Researcher: The target is a DUF4397 domain-containing protein.

Target sequence: MGKIAIAAIRGGVESIIVNLPGTVKPGTYDISIEKSYDYSLMYIKNATEKGVFNADSGTIVILSHDTTKKTISGTFSASFKSFLTTEKHEVNKGAFTISY

Starting binder sequence: VGQVAAFARWFEDPGNPDIVIRNPDDGPPRDVGVTPKRAEKIVRRLIKKAKKSKKRREALINVLNFAPALLVFFPDDEGLRDLLRKLESLLRQ

The two are predicted to dock like this:
Amino acid sequence: MGKIAIAAIRGGVESIIVNLPGTVKPGTYDISIEKSYDYSLMYIKNATEKGVFNADSGTIVILSHDTTKKTISGTFSASFKSFLTTEKHEVNKGAFTISY
Amino acid sequence: VGQVAAFARWFEDPGNPDIVIRNPDDGPPRDVGVTPKRAEKIVRRLIKKAKKSKKRREALINVLNFAPALLVFFPDDEGLRDLLRKLESLLRQ
Repeated sequence: MGKIAIAAIRGGVESIIVNLPGTVKPGTYDISIEKSYDYSLMYIKNATEKGVFNADSGTIVILSHDTTKKTISGTFSASFKSFLTTEKHEVNKGAFTISY
Repeated sequence: VGQVAAFARWFEDPGNPDIVIRNPDDGPPRDVGVTPKRAEKIVRRLIKKAKKSKKRREALINVLNFAPALLVFFPDDEGLRDLLRKLESLLRQ
């Protein structure tokens, strides 16, 4: 099936990427390394290999998804890490309301 | 079916100290702020460094975790797809 990717950009390159199945239904979805294929969160600090971080833990909550109107809303929290640095980033209260 | 990319803006909201993501008011840019060629370079470098990591398998899995997002944004980029296939092959060994 298809996928929905939300790229939330700030200042050119800095971004948060939310990746979801196109058929995702309201519910709570845990993030882990093992489950990243269907549900993933990324933080891009800059366009270098040390500037890219994956969520290895966290939660995505889908509050609504209207596949006819192509609107989706939800919240997320995550801890973002890189295997190249000890730098860590956290989002405790993330939210999205998106038309796609 | 197919893959859908949505472009948005993020900012910190006074009542919400982390991140709020909404569609941009002035219309979406149709891509992330990175070219496919730049993405390939980053992935190539990440694979190279992951192969040298003391926790090699864990590092390779971290690089593979970019695959879903990268394929949605750059679905027609053969270089990136080749790198992702190579990465999957490395993880099977």

Modeller: All structures and binding effects discussed here are inferred by computation rather than measured.

Researcher: After the binder's I21->F mutation, does binding to the target go down?

Modeller: No, it is predicted to stay about level. This second-strand residue keeps its backbone hydrogen bonds to target A95 and T97. Phenylalanine lies against target A8, F76 and F96 as isoleucine does, and trades I98 for I16. The starting design remains the running best.

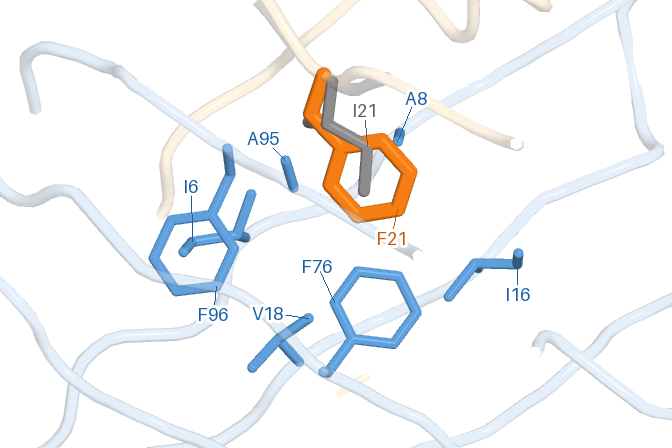
Binder I21->F, with the old side chain gray, the new one orange, and target residues including A8, I16, F76 and F96 blue. The close-ups each come from a single predicted structure, whose polar contacts are dashed; only those that persist from model to model count as bonds in the text.

Researcher: Would R22->V tighten or loosen the binder's grip on the target?

Modeller: Neither, going by the prediction. At this second-strand position, arginine and valine both only graze target T97 and I98, so there seems little to gain or lose. The mutation is not kept.

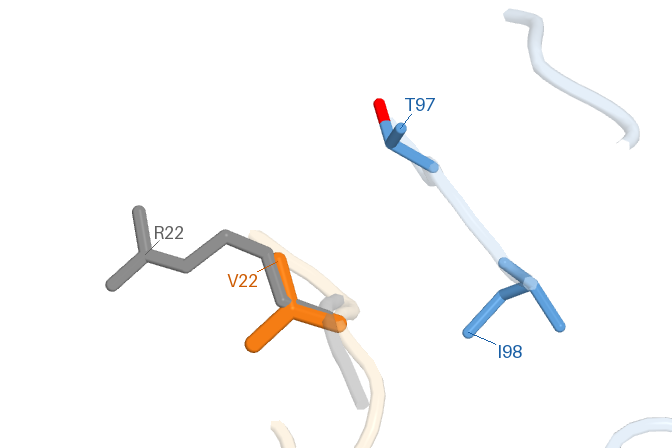
Binder R22->V beside target T97 and I98.

Researcher: Does V4->I make this a weaker binder?

Modeller: Not weaker, just about equivalent in the model. Both residues hydrogen-bond the binder's first strand to the backbone of target K3 and A5, and both touch target Y100. Isoleucine also reaches target I4, with no evident benefit, so valine stays.

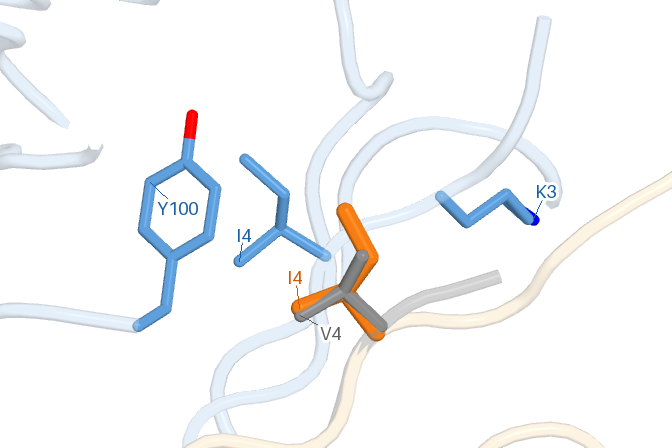
Binder V4->I with target K3, I4 and Y100.

Researcher: With L46->S in the binder, does binding drop?

Modeller: Yes, it is predicted to drop sharply. Leucine, in the first helix, rests against target E49 and F83. The serine variant cannot be placed reliably on the target, so its contacts are unknown, but a small polar group would probably cover that aromatic ring poorly. Leucine stays.

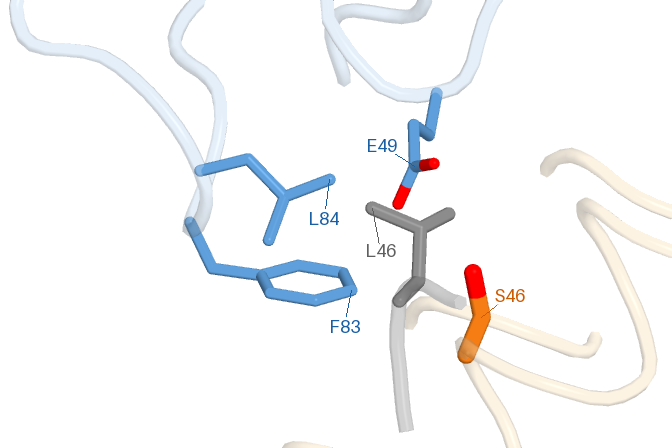
Binder L46->S with target E49, F83 and L84.

Researcher: Would G2->Y tighten or loosen the binder's hold?

Modeller: Likely neither, as modelled. This loop residue bonds backbone to backbone with target K3 either way, and the tyrosine ring finds no steady partner. The running best is unchanged.

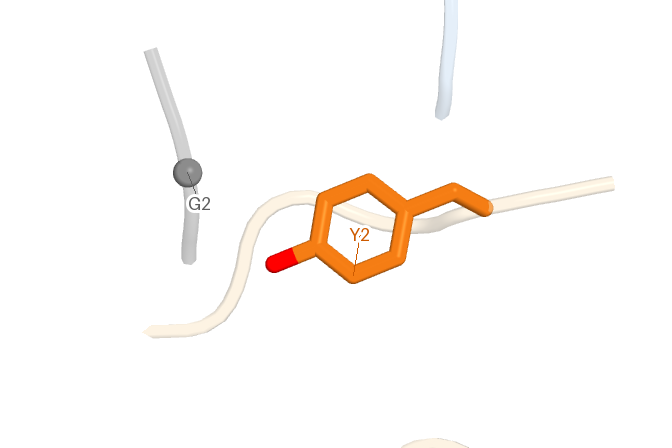
Binder G2->Y, with the old binder laid onto the new pose and no target residue close enough to draw.

Researcher: Does P68->R leave us with a weaker binder?

Modeller: Not weaker; it is predicted to be stronger, in fact. Proline, in the second helix, has no steady target contact, whereas arginine hydrogen-bonds to the backbone of target Y37. That bond, perhaps helped by removing a proline from a helix, seems to outweigh the nearby positive charge of target K3. This variant becomes the running best.

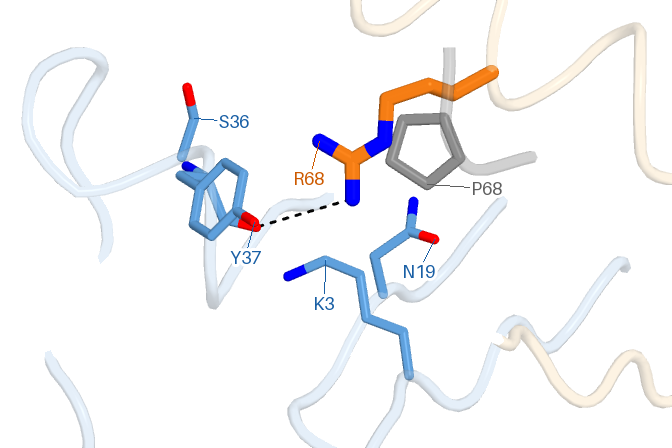
Binder P68->R near target K3, N19, S36 and Y37, with the old binder laid onto the new pose.

Researcher: After adding I42->P to that binder, does binding go down?

Modeller: Yes, predicted binding goes down. Isoleucine in the first helix lies against target A47, T48 and E49, while proline only brushes E49. Proline also lacks the backbone NH that a helix uses for hydrogen bonding, which may add to the cost. It is not kept.

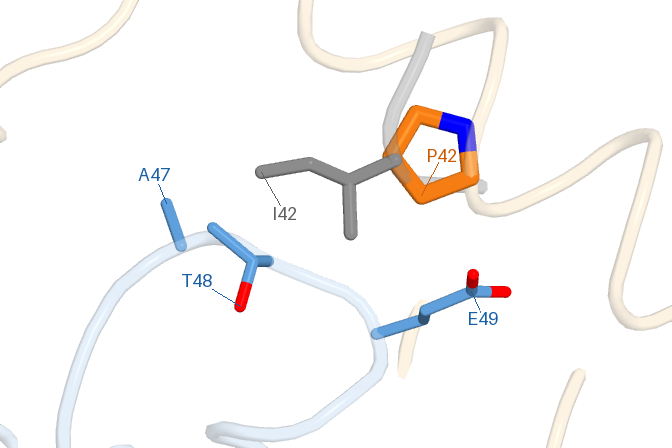
Binder I42->P beside target A47, T48 and E49.

Researcher: Would L46->Y tighten or loosen the binder's grip?

Modeller: Loosen it, the prediction says. Tyrosine retains leucine's contacts with target E49, F83 and L84 and adds V52, but binder F7 loses target A7 and binder F73 loses target I17. Since serine also fares poorly, the site seems to suit a medium-sized nonpolar side chain. Leucine stays.

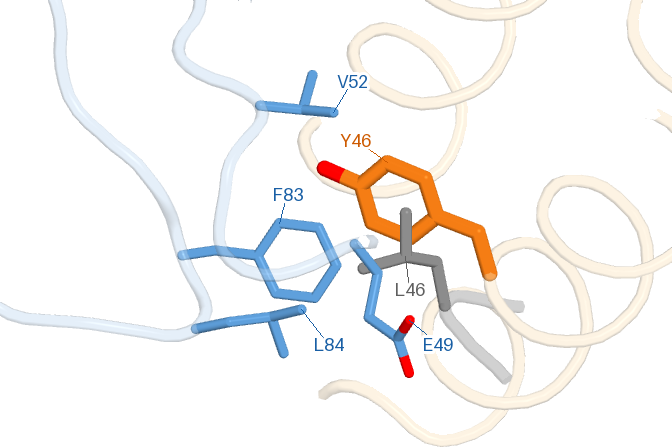
Binder L46->Y with target E49, V52, F83 and L84.

Researcher: Does W10->E make the binder weaker?

Modeller: Yes, a weaker binder is expected. Tryptophan, in the first strand, spreads across target A8, R10, E14, S15, I16 and Y43, and its backbone bonds to I9. Glutamate merely skims target I9, probably being too small and too charged to replace the broad ring. The running best stands.

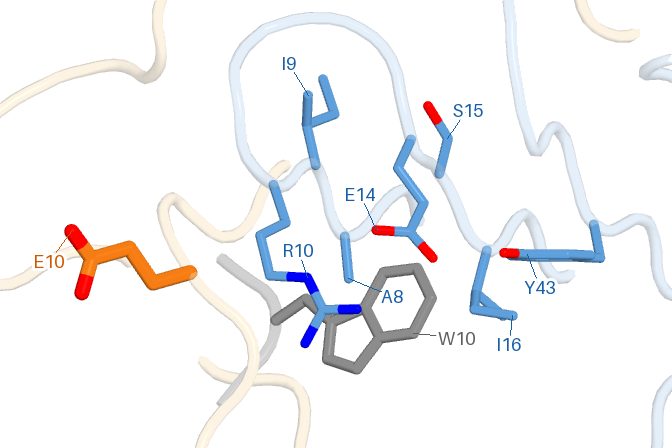
Binder W10->E among target residues including I9, R10, E14, I16 and Y43.

Researcher: After the binder's F7->L mutation, does binding fall?

Modeller: No, computed binding stays roughly level. Phenylalanine in the first strand touches target A7 and I9, while leucine only grazes I9, suggesting that those ring contacts contribute little. The mutation is not carried forward.

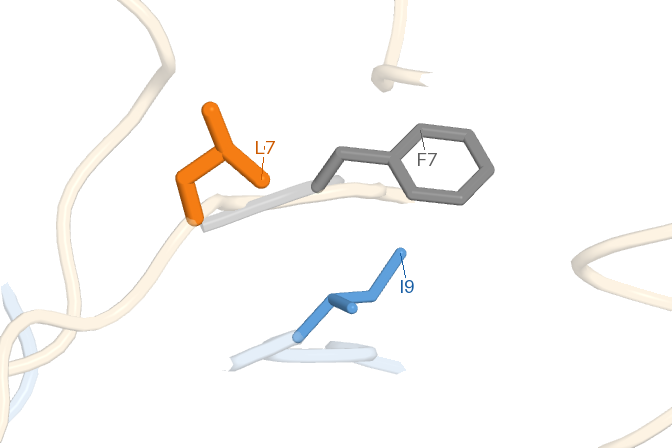
Binder F7->L beside target I9, with the old binder laid onto the new pose.

Researcher: Would L64->R tighten or loosen the binder's hold?

Modeller: Tighten it, according to the model. Leucine in the second helix has no lasting target contact. Arginine hydrogen-bonds to target S36 and leans against Y37, so its length and polar tip appear to suit this short target helix. Binder W10 and N62 also gain hydrogen bonds, to target A8 and N54 respectively. The running best now carries both P68->R and L64->R.

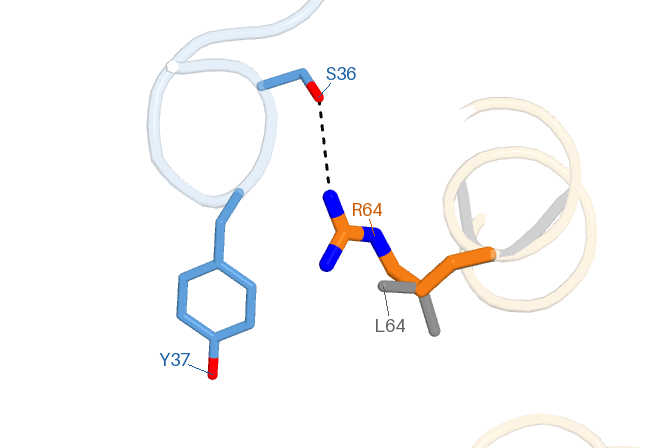
Binder L64->R with target S36 and Y37.

Researcher: Does N23->L make that a weaker binder?

Modeller: Yes, weaker by prediction. Asparagine, in the loop after the second strand, touches target I98 and S99 and hydrogen-bonds to the S99 backbone. Leucine still touches target S99, but loses I98 and has no polar group for that bond. Asparagine stays.

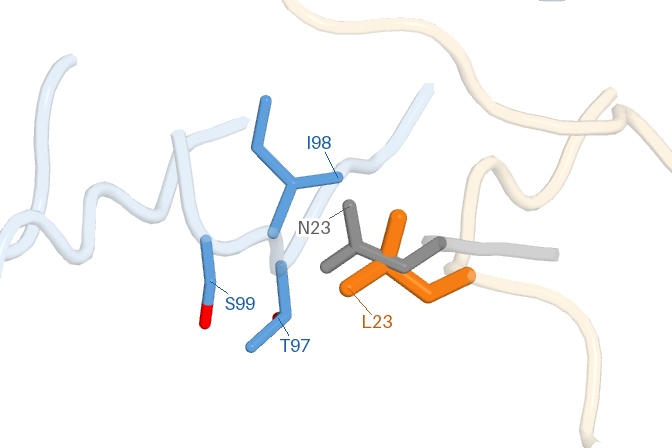
Binder N23->L beside target T97, I98 and S99.

Researcher: With N23->Y in the binder instead, does binding go down?

Modeller: Yes, predicted binding goes down a long way. Tyrosine touches both target I98 and S99, yet it too lacks the bond to the S99 backbone. That shared loss suggests asparagine's amide matters, though the contacts do not explain why tyrosine costs more than leucine. It is not kept.

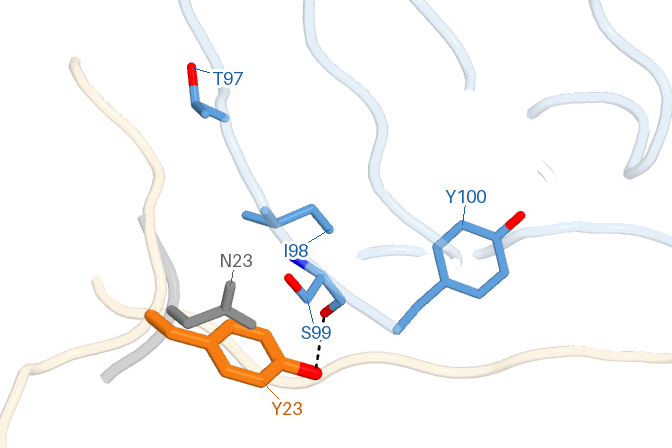
Binder N23->Y with target T97, I98, S99 and Y100.

Researcher: Would W10->E tighten or loosen the grip now that the binder carries R64?

Modeller: Loosen it again, as modelled. Tryptophan's hydrogen bonds to target A8 and I9 and its broad contact, including I16 and Y43, give way to a glancing touch on I9. Binder F11 picks up target A8 and I9, apparently without making up the difference. Tryptophan stays.

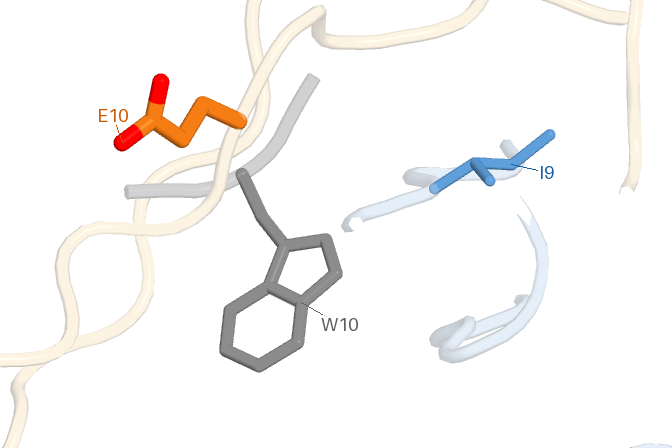
Binder W10->E beside target I9, with the old binder laid onto the new pose.

Researcher: Does F66->M make the binder weaker?

Modeller: Yes, it is computed to be weaker. Phenylalanine in the second helix sits against target M42, I44 and V52. Methionine keeps target M42 and V52 but exchanges I44 for the polar N54. A rigid ring may cover this nonpolar patch better than a flexible chain does. The running best is unchanged.

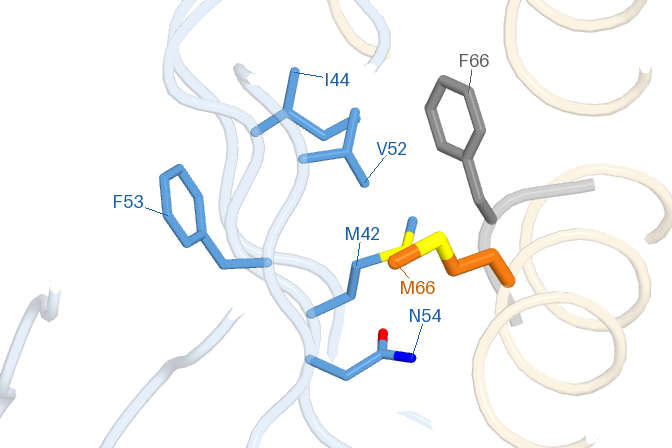
Binder F66->M with target M42, I44, V52, F53 and N54.

Researcher: After the binder's A6->S mutation, does binding decline?

Modeller: Yes, it declines in the prediction. Serine preserves this first-strand residue's backbone bonds to target A5 and A7 and its contact with Y100, and even adds a bond to the S99 backbone. Binder R68 loses a bond to target S40, but the contacts offer no clear explanation. Taking the hydroxyl out of water may be costly. Alanine stays.

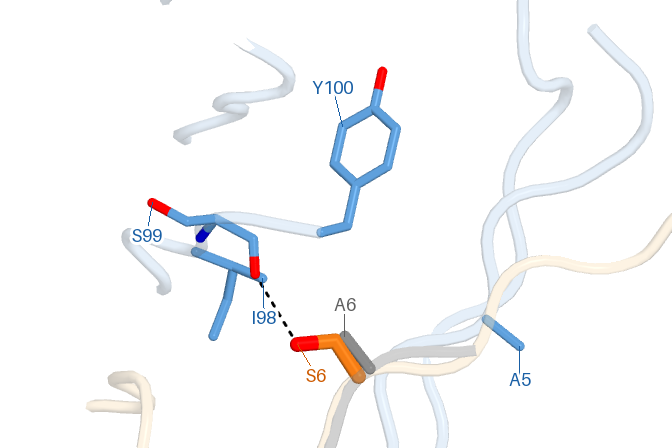
Binder A6->S with target A5, I98, S99 and Y100.

Researcher: Would A59->S tighten or loosen the binder's grip?

Modeller: Neither is expected. Both small side chains meet target F83 from the second helix, and no other contacts change. The mutation is not adopted.

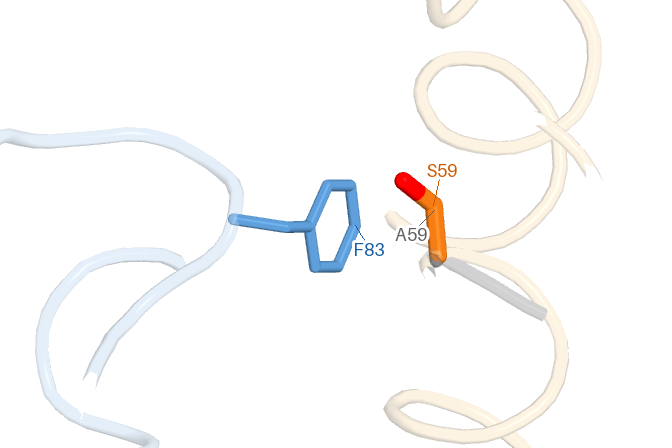
Binder A59->S beside target F83.

Researcher: Does N62->S give a weaker binder?

Modeller: Not weaker, just comparable in the prediction. Serine keeps this second-helix residue's backbone bond to target N54 but gives up asparagine's side-chain contacts with N54 and F83. A new salt bridge between binder E58 and target K81 may compensate. The running best stands.

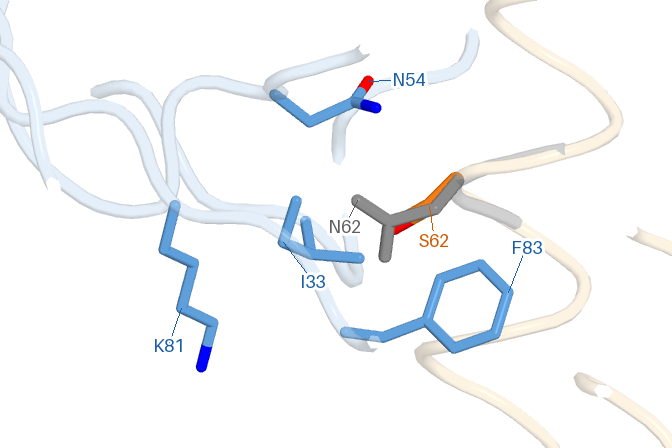
Binder N62->S with target I33, N54, K81 and F83.

Researcher: With I19->F in the binder, does binding go down?

Modeller: Yes, modelled binding goes down. Isoleucine in the second strand touches target I16 and V91 and pairs with the backbone of K93 and A95. Phenylalanine retains only target V91 and A95, suggesting that its bulk disturbs the strand pairing. Isoleucine stays.

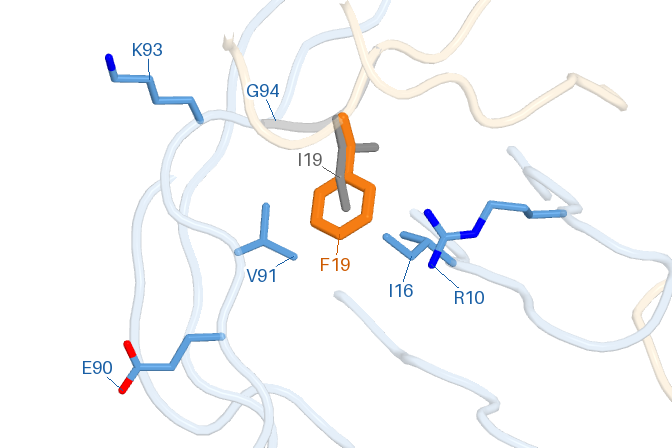
Binder I19->F among target residues including I16, V91 and K93.

Researcher: Which design is best overall?

Modeller: The one carrying P68->R and L64->R, which is predicted to bind far better than the start and has a confidently modelled interface.

Final binder sequence: VGQVAAFARWFEDPGNPDIVIRNPDDGPPRDVGVTPKRAEKIVRRLIKKAKKSKKRREALINVRNFARALLVFFPDDEGLRDLLRKLESLLRQ

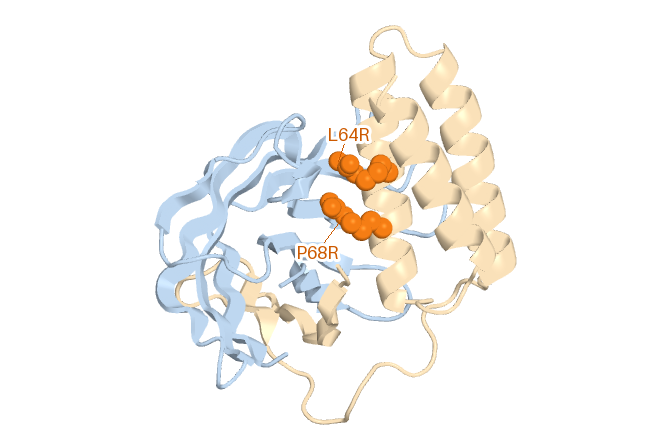
The whole final complex, with the target pale blue, the binder pale orange, and binder R64 and R68 as orange spheres.

Researcher: What does this target want from a binder?

Modeller: The predictions favor binder strands that pair with the target's backbone along K3 to I9 and K93 to T97. On the binder's side, they favor a small nonpolar A6, a broad aromatic W10 and a branched aliphatic I19, while position 21 accepts isoleucine or phenylalanine. Just beyond, binder N23 supplies an amide for the backbone of target S99.

In the binder's helices, they favor aliphatic I42 and L46 against the target loops around E49 and F83, and aromatic F66 over target M42, I44 and V52. Arginines at binder positions 64 and 68 add hydrogen bonds around target S36 and Y37, and each improves predicted binding.

The binder changes they argue against are serine at 6 or 46, glutamate at 10, proline at 42, methionine at 66, bulky rings at 19 or 46, and loss of the amide at 23. The mutations at binder positions 2, 4, 7, 22, 59 and 62 make little predicted difference.